# Designing a minibinder against a phospholipid transport protein

The binder covers a mostly helical surface on the phospholipid transport system transporter-binding protein from Nitrosomonadaceae. This surface mixes aliphatic side chains with serines, a tyrosine and a few charged groups. Every structure and outcome described here is computed, and none is measured.

Target sequence: MTEDAAKLVLREGGELSVEGSITINNVVAMVGQGIALFDCDDMVIDLTRVTEVDSSAVSMLLEWQREAGRRNCPVRFANIPLNLRSLVQLYGLSELMHVV

Starting binder, 93 residues: SPALNARLDKFMARGKKYLPKKQLQLFRDPLAKLIDAYDKNARKLKAAIDDGDDDDAAKFRNNVDTLGRLIDVLFDAFGAAVDKAAREQRAAN

Backbone model:
């Protein structure tokens, strides 16, 4: 069985759905794909359909938030999976992460 | 990359003074993986340039740039965690 392909789905209203796993093998492509879609006034990044995350996923969320700030296109994360939420807390990033 | 590995060693050495082992591992593991990926893409970039393969060179250049930013943002978070823990330890003493 091939690795679950990660993808970004832009929904009506500016929601960006992340689907699949976030791994070292796809994180670089996903970072770029997300940044290409940062042309909204308000953007919620919905993580409901993420099937697997690891520690490299934290770097992606941080970079997305940093780049969104540079573009004055604020982003917020919704439905962060429990294991990723725990990692964010352990990194001490709860104050820096913009969540719904 | 000797520079990125040296930077990681420096952060780990200072971090060991203030952070629990679990939190150190939380920073070290993704940084090591990202640095390995950075080095792989840097080698592929050099090879593409040497071969005159402009399409591959552009791809690997983009990968190197993106990985560099991911590494930088994690080092910033690591440094902030260490600095916070160091201040808290001084205040407790």
């Amino acid at each position: 069985m091939t690795e679950d392909a990660a993808k970004l789905v832009l929904r009506e209203g500016g929601e960006l759905s992340v689907e699949g796993s976030i791994t070292i093998n796809n994180v670089v492509a996903m970072v770029g794909q997300g940044i290409a879609l940062f042309d909204c006034d308000d953007m919620v990044i919905d993580l409901t359909r993420v099937t697997e995350v690891d520690s490299s996923a934290v770097s992606m969320l941080l970079e997305w938030q940093r780049e969104a700030g540079r573009r004055n296109c604020p982003v917020r994360f919704a439905n962060i999976p429990l294991n990723l939420r725990s990692l964010v807390q352990l990194y001490g990033l709860s104050e820096l992460m913009h969540v719904v | 990359s000797p520079a990125l590995n040296a930077r990681l060693d420096k952060f780990m050495a200072r971090g060991k003074k203030y952070l629990p082992k679990k939190q150190l591992q939380l920073f070290r593991d993704p940084l090591a993986k990202l640095i390995d990926a950075y080095d792989k893409n840097a080698r592929k970039l050099k090879a593409a340039i040497d071969d005159g393969d402009d399409d591959d060179a552009a791809k690997f250049r983009n990968n190197v740039d993106t990985l560099g930013r991911l590494i930088d943002v994690l080092f910033d978070a690591f440094g902030a965690a260490v600095d916070k823990a160091a201040r808290e330890q001084r205040a407790a003493n």

The binder's second helix lies against target Ile24, Ser55, Leu90 and Tyr91. Its third helix runs from target Val27, Val28 and Val31, across Ser59, Leu62, Glu63 and Arg66, to Leu93. Each trial mutates the incumbent, the best design so far, and is judged against it.

## 1. K33N

Predicted affinity is essentially unchanged by K33N, and the starting design remains the incumbent. Neither lysine nor the shorter, neutral asparagine holds a steady target contact from this second-helix position, so there appears to be little to lose.

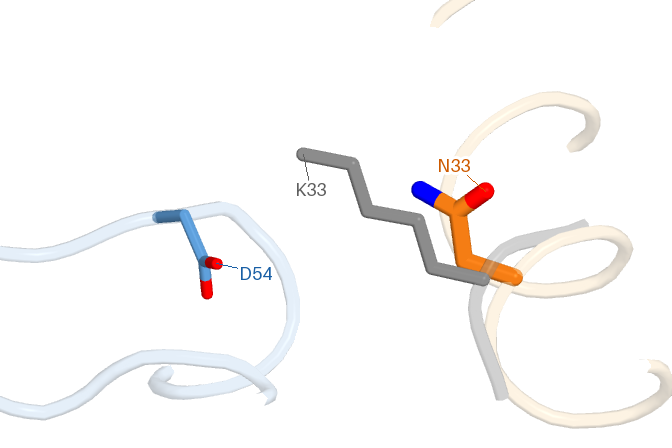
K33N near target Asp54, with the old side chain gray, the new one orange and the target residue blue. These views use one predicted model apiece and draw its polar contacts as dashes; the description keeps to bonds found in a majority of the models.

## 2. V73M

With V73M, predicted affinity falls sharply. Val73, on the binder's third helix, rests against target Leu62 and Arg66. The methionine variant cannot be placed reliably, so its contacts are unknown, but a longer side chain may not fit where compact valine does. Valine stays.

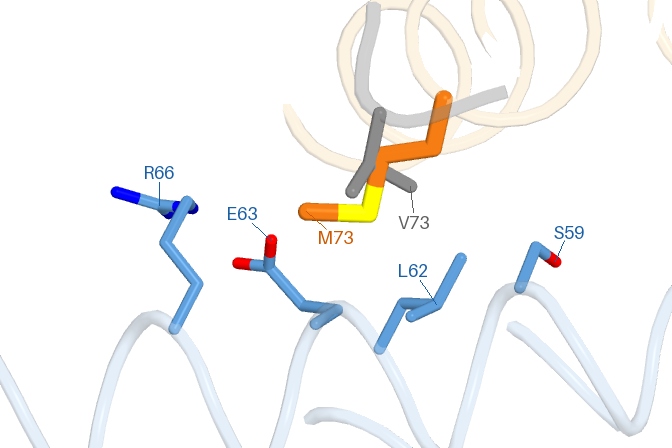
V73M with target Ser59, Leu62, Glu63 and Arg66.

## 3. N63L

N63L lowers predicted affinity and is set aside. Asn63 of the binder's third helix lies against target Val28, whereas leucine only grazes it. A hydrophobic residue seems a natural partner for valine, but matching polarity probably offers little when the side chains meet less closely.

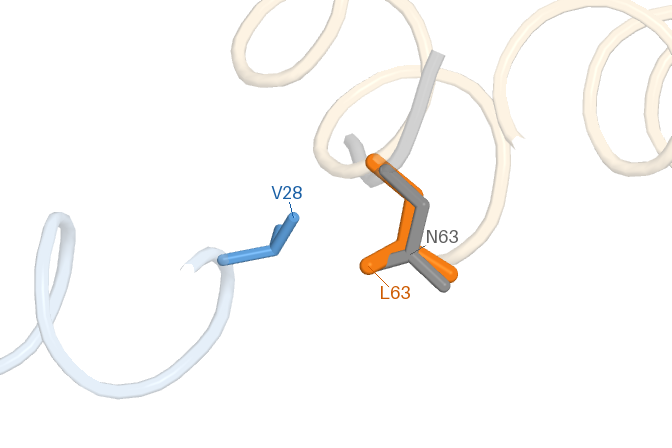
N63L beside target Val28.

## 4. F27W

Predicted affinity rises with F27W, and this variant becomes the incumbent. Both aromatic residues pack against target Tyr91 from the second helix, and binder Pro30 now meets that tyrosine too. The benefit may come from how the helix settles around Tyr91, rather than from ring size itself.

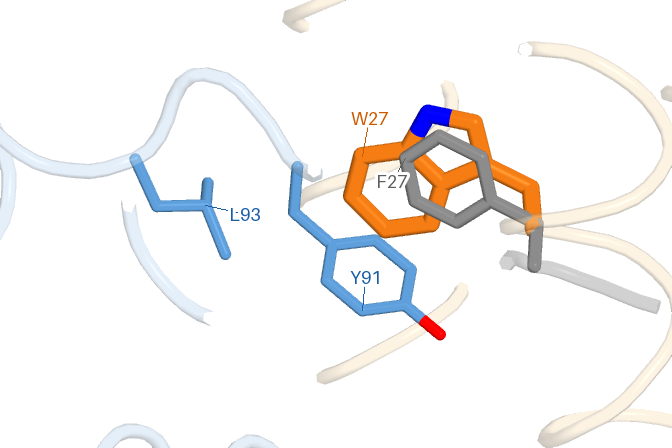
F27W with target Tyr91 and Leu93.

## 5. Q25K

Q25K leaves predicted affinity about where it was and is not kept. Although position 25 belongs to the binder's second helix, neither glutamine nor lysine engages the target steadily, so the added charge has no evident partner.

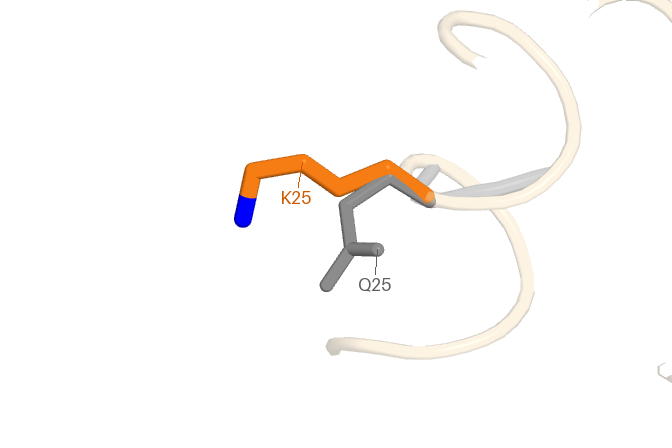
Q25K, with no target residue close enough to draw.

## 6. D76H

Predicted affinity holds level with D76H, so aspartate remains. Asp76 on the binder's third helix forms a salt bridge with target Arg66 in the starting design, but only brushes it in the incumbent. Histidine does likewise, which may explain why removing the negative charge costs so little.

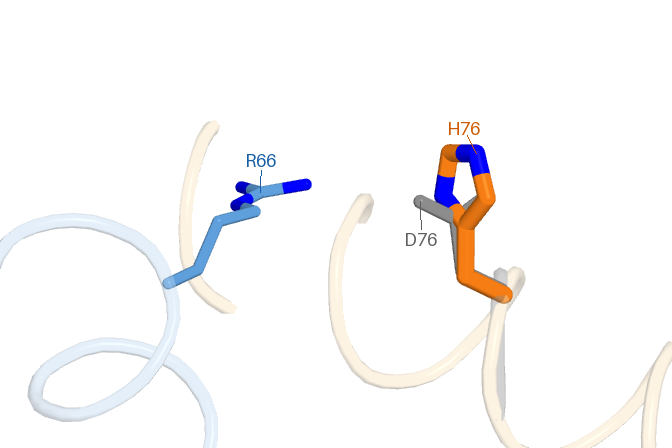
D76H beside target Arg66.

## 7. V73Y

A steep fall in predicted affinity follows V73Y, which is rejected. In the incumbent, binder Val73 nestles among target Leu62, Glu63 and Arg66. As with methionine, tyrosine yields no trustworthy model of the complex. A plausible inference is that its bulky ring prevents the helices from approaching closely.

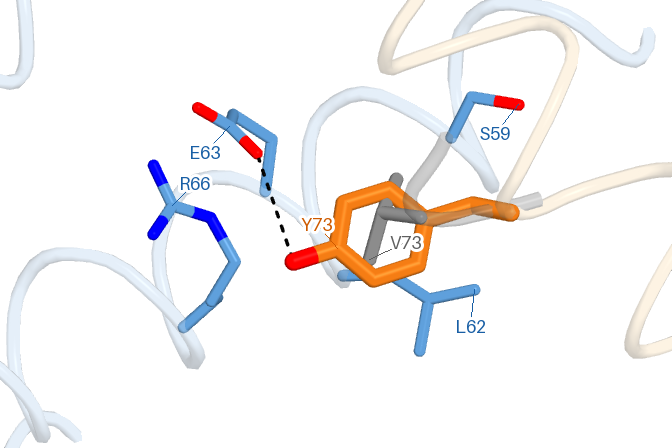
V73Y with target Ser59, Leu62, Glu63 and Arg66.

## 8. L34Y

Predicted affinity falls with L34Y, and leucine is retained. From the binder's second helix, Leu34 contacts target Ile24. Tyrosine keeps that contact, and also packs against and hydrogen bonds to target Ser56 and Ser59, while binder Ala77 gains packing against target Leu93.

These added contacts do not explain the loss. One possibility is that accommodating a large ring and stripping water from the hydroxyl groups cost more than the new bonds repay.

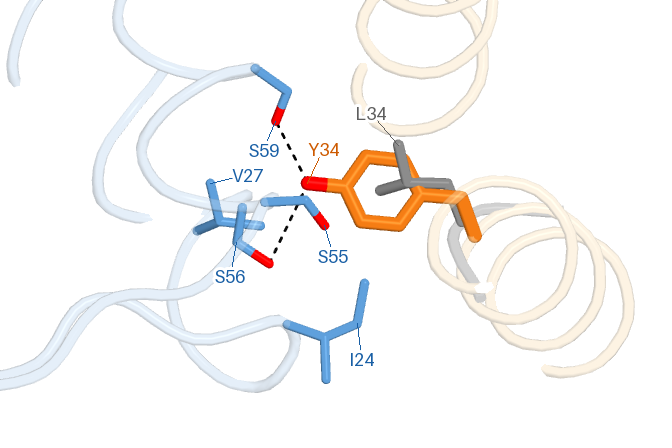
L34Y with target Ile24, Val27, Ser55, Ser56 and Ser59.

## 9. K84R

K84R makes no appreciable difference to predicted affinity and is dropped. Lys84, late in the binder's third helix, has no stable target partner. Arginine preserves the charge and only skims target Tyr91 and Gly92, apparently too lightly to matter.

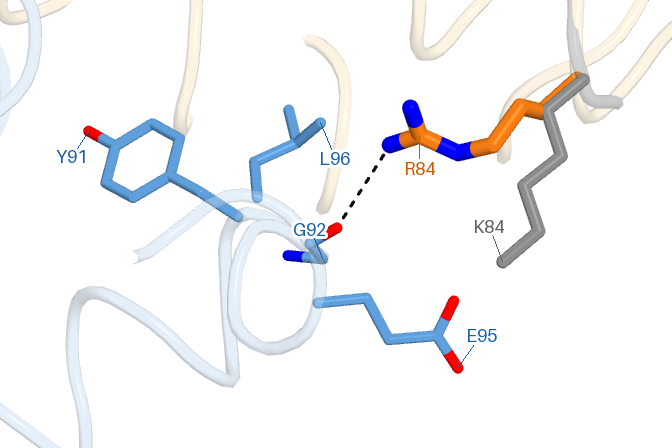
K84R with target Tyr91, Gly92, Glu95 and Leu96.

## 10. W27M

W27M raises predicted affinity and is carried forward. Methionine packs against target Tyr91 as tryptophan does, but the contacts around it shift. Binder Gln23 gains a hydrogen bond to the backbone of target Leu90, and binder Lys33 now rests on target Ile24 and forms a salt bridge with target Asp54. In exchange, binder Leu26 loses its packing and backbone hydrogen bond with Tyr91, and binder Leu34 loosens from Ile24.

Position 27 evidently need not be aromatic. Flexible methionine may let the second helix seat more favorably while keeping a nonpolar group beside the tyrosine.

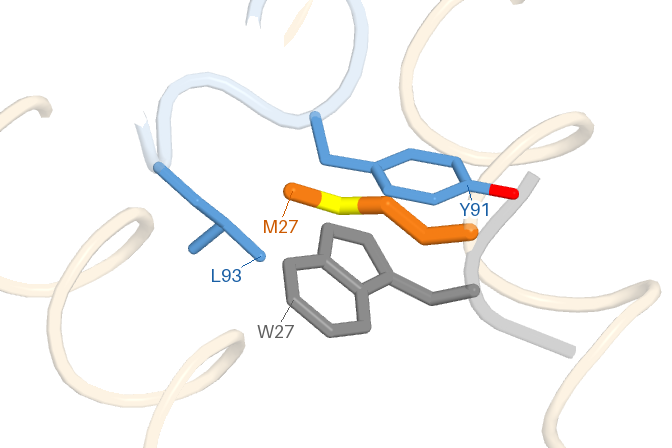
W27M with target Tyr91 and Leu93.

## 11. A81L

With A81L, predicted affinity rises, and Leu81 joins Met27 in the incumbent. Alanine at this third-helix position scarcely reaches target Tyr91, Gly92 and Leu93. Leucine extends far enough to pack against Gly92 and Leu93. Glycine has no side chain, which probably leaves room for leucine to cover nonpolar surface there.

Elsewhere, binder Leu70 gains a backbone hydrogen bond to target Ser59. Binder Gln23 loses its bond to target Leu90, and binder Met27 and Leu74 lose their packing against target Tyr91 and Ser59, respectively. A design can thus improve while giving up contacts.

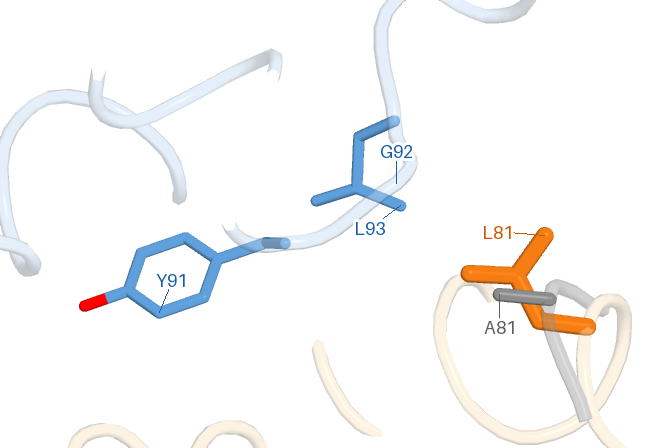
A81L with target Tyr91, Gly92 and Leu93.

## 12. V73K

Predicted affinity falls heavily with V73K, and the incumbent stands. Lysine still lies against target Leu62 and Arg66, but lacks valine's contact with target Glu63. Binder Asp72 and Asp76 lose their salt bridges to Arg66, while binder Arg69 loses its backbone hydrogen bond to that residue and brings its own positive charge close to it.

Repulsion may contribute. However, uncharged methionine and tyrosine also fare badly here, so excess size is the simpler shared explanation.

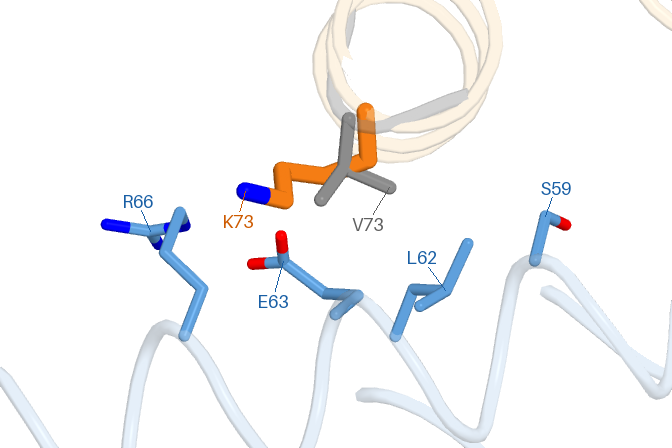
V73K with target Ser59, Leu62, Glu63 and Arg66.

## 13. L34H

L34H has little effect on predicted affinity and is not adopted. Binder Leu34 now only grazes target Ile24, Ser56 and Ser59. Histidine packs against these and target Ser55, and hydrogen bonds to Ser59. Binder Leu74 regains contact with that serine, but binder Leu70 loses its backbone bond to it, so the changes may cancel. As with tyrosine, reaching the serines brings no net benefit.

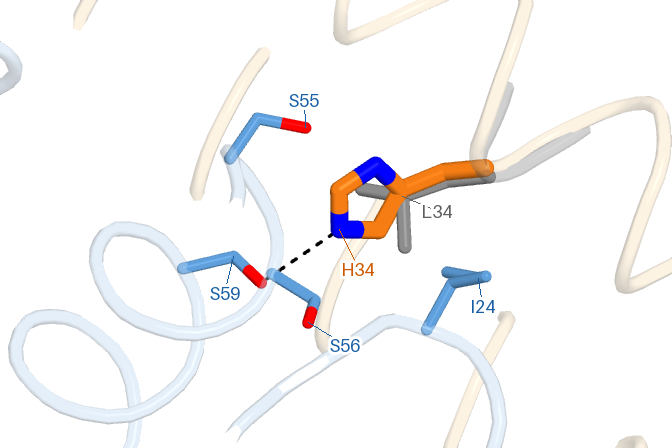
L34H with target Ile24, Ser55, Ser56 and Ser59.

## 14. R69N

Predicted affinity barely moves with R69N, and arginine stays. Asparagine gives up the salt bridge from this third-helix position to target Glu63 but keeps the backbone hydrogen bond to target Arg66. The bridge seems to be worth little, as is common where water competes for charged groups.

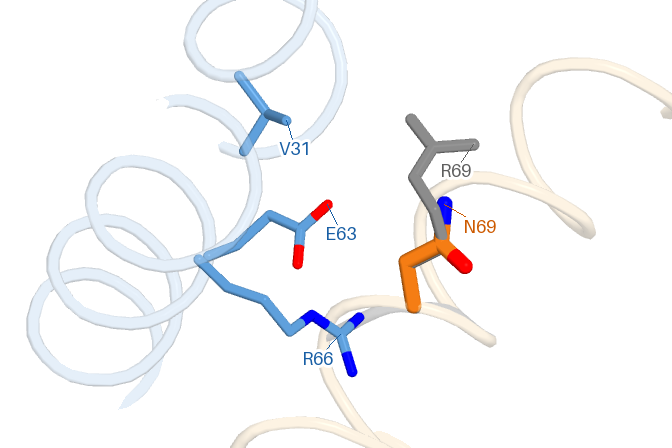
R69N with target Val31, Glu63 and Arg66.

## 15. P2D

After P2D, predicted affinity is much the same, and the incumbent is unchanged. Position 2 lies at the start of the binder's first helix, where neither proline nor aspartate makes lasting contact with the target.

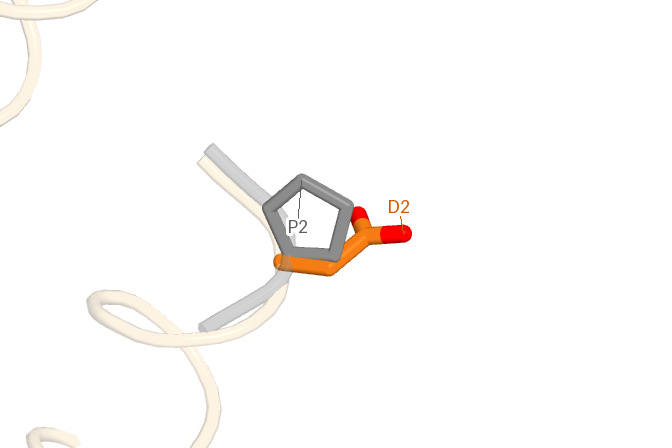
P2D, with no target residue near enough to show.

## 16. L26N

L26N neither raises nor lowers predicted affinity noticeably, so leucine remains. Both residues lean on target Leu90 from the second helix, although binder Leu81 loses its packing against target Leu93 in the variant. Tolerance of a polar amide suggests that position 26 is partly exposed to water.

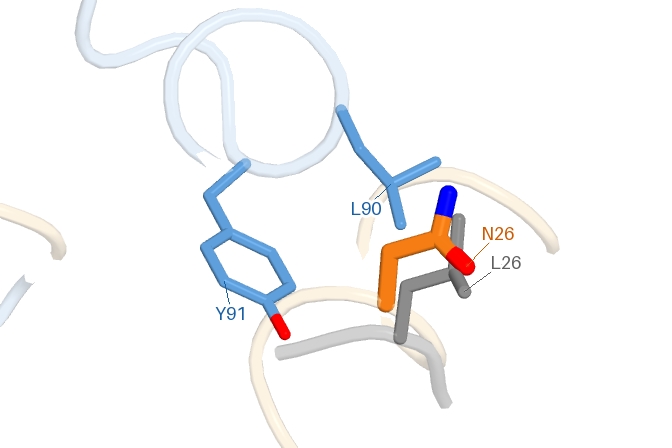
L26N with target Leu90 and Tyr91.

## 17. A77I

A77I brings a large fall in predicted affinity and is discarded. Ala77, on the binder's third helix, lightly touches target Leu62, Leu93 and Leu96, whereas isoleucine presses against Leu62.

Contacts change across the interface. Binder Leu26 and Met27 recover their backbone hydrogen bond and packing, respectively, with target Tyr91, and binder Asp29 hydrogen bonds to target Ser55. Meanwhile, binder Lys33 and Phe78 lose their respective packing against target Ile24 and Leu93, and binder Leu70 loses its backbone bond to target Ser59. The larger, branched side chain may act as a wedge, so alanine's light contacts need not signal spare room.

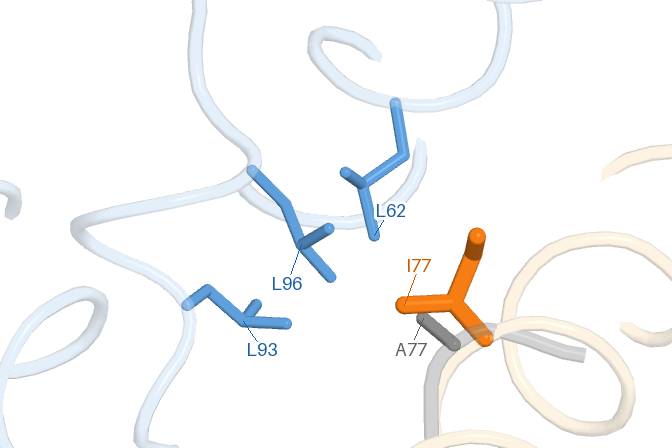
A77I with target Leu62, Leu93 and Leu96.

## 18. D72E

Predicted affinity stays level with D72E, which is not kept. The longer glutamate preserves the salt bridge from this third-helix position to target Arg66. Binder Asp76 loses its own bridge to Arg66 and binder Leu70 its backbone bond to target Ser59, suggesting that neither interaction is essential.

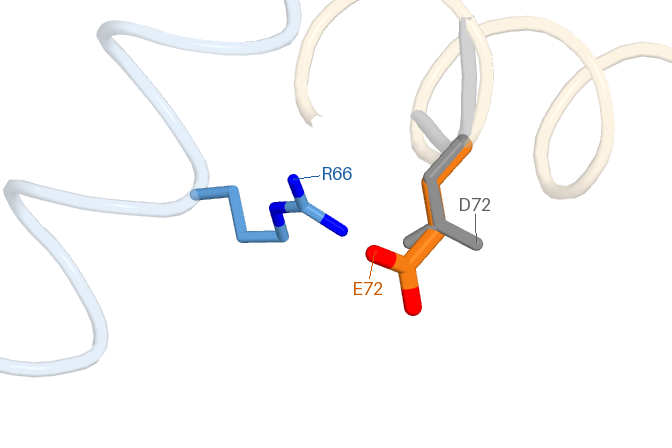
D72E beside target Arg66.

## The resulting design and what the target wants

The best design is the incumbent from trial 11, which differs from the start by F27M+A81L. Its predicted affinity is far higher than that of the starting binder, and its interface is modelled with confidence.

Final sequence: SPALNARLDKFMARGKKYLPKKQLQLMRDPLAKLIDAYDKNARKLKAAIDDGDDDDAAKFRNNVDTLGRLIDVLFDAFGALVDKAAREQRAAN

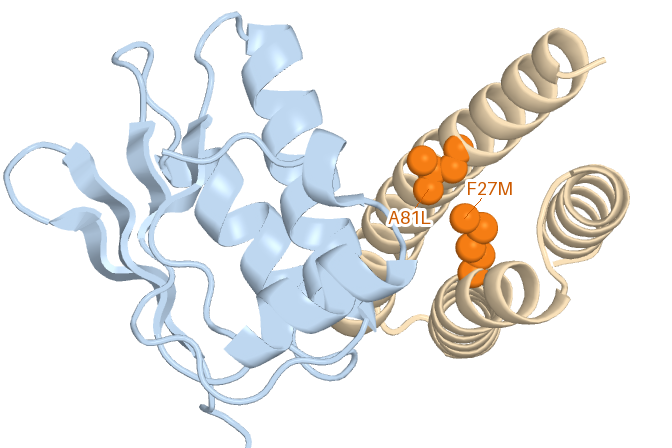
The final complex, with the target pale blue, the binder pale orange and the F27M+A81L side chains as orange spheres.

The predictions favor an interface carried largely by close packing along the binder's third helix. Binder Thr66, Leu67 and Leu70 cover the target's Val27, Val28 and Val31 patch, while binder Phe78 and Leu81 cover the region around target Leu93. Size must suit the site: leucine is preferred to alanine at binder position 81, but compact Val73 and small Ala77 are preferred near target Leu62, where every larger replacement tried sharply lowers predicted affinity.

On the binder's second helix, Pro30 meets target Ser55 and Tyr91, and Lys33 meets target Ile24 and Asp54. At binder position 27, the predictions favor flexible methionine over tryptophan, and tryptophan over phenylalanine. They argue against tyrosine at position 34 and leucine at position 63. Charged binder residues complement target Glu63 and Arg66, but individual salt bridges there appear dispensable, and extra hydrogen bonds seem to count for less than a side chain that fits.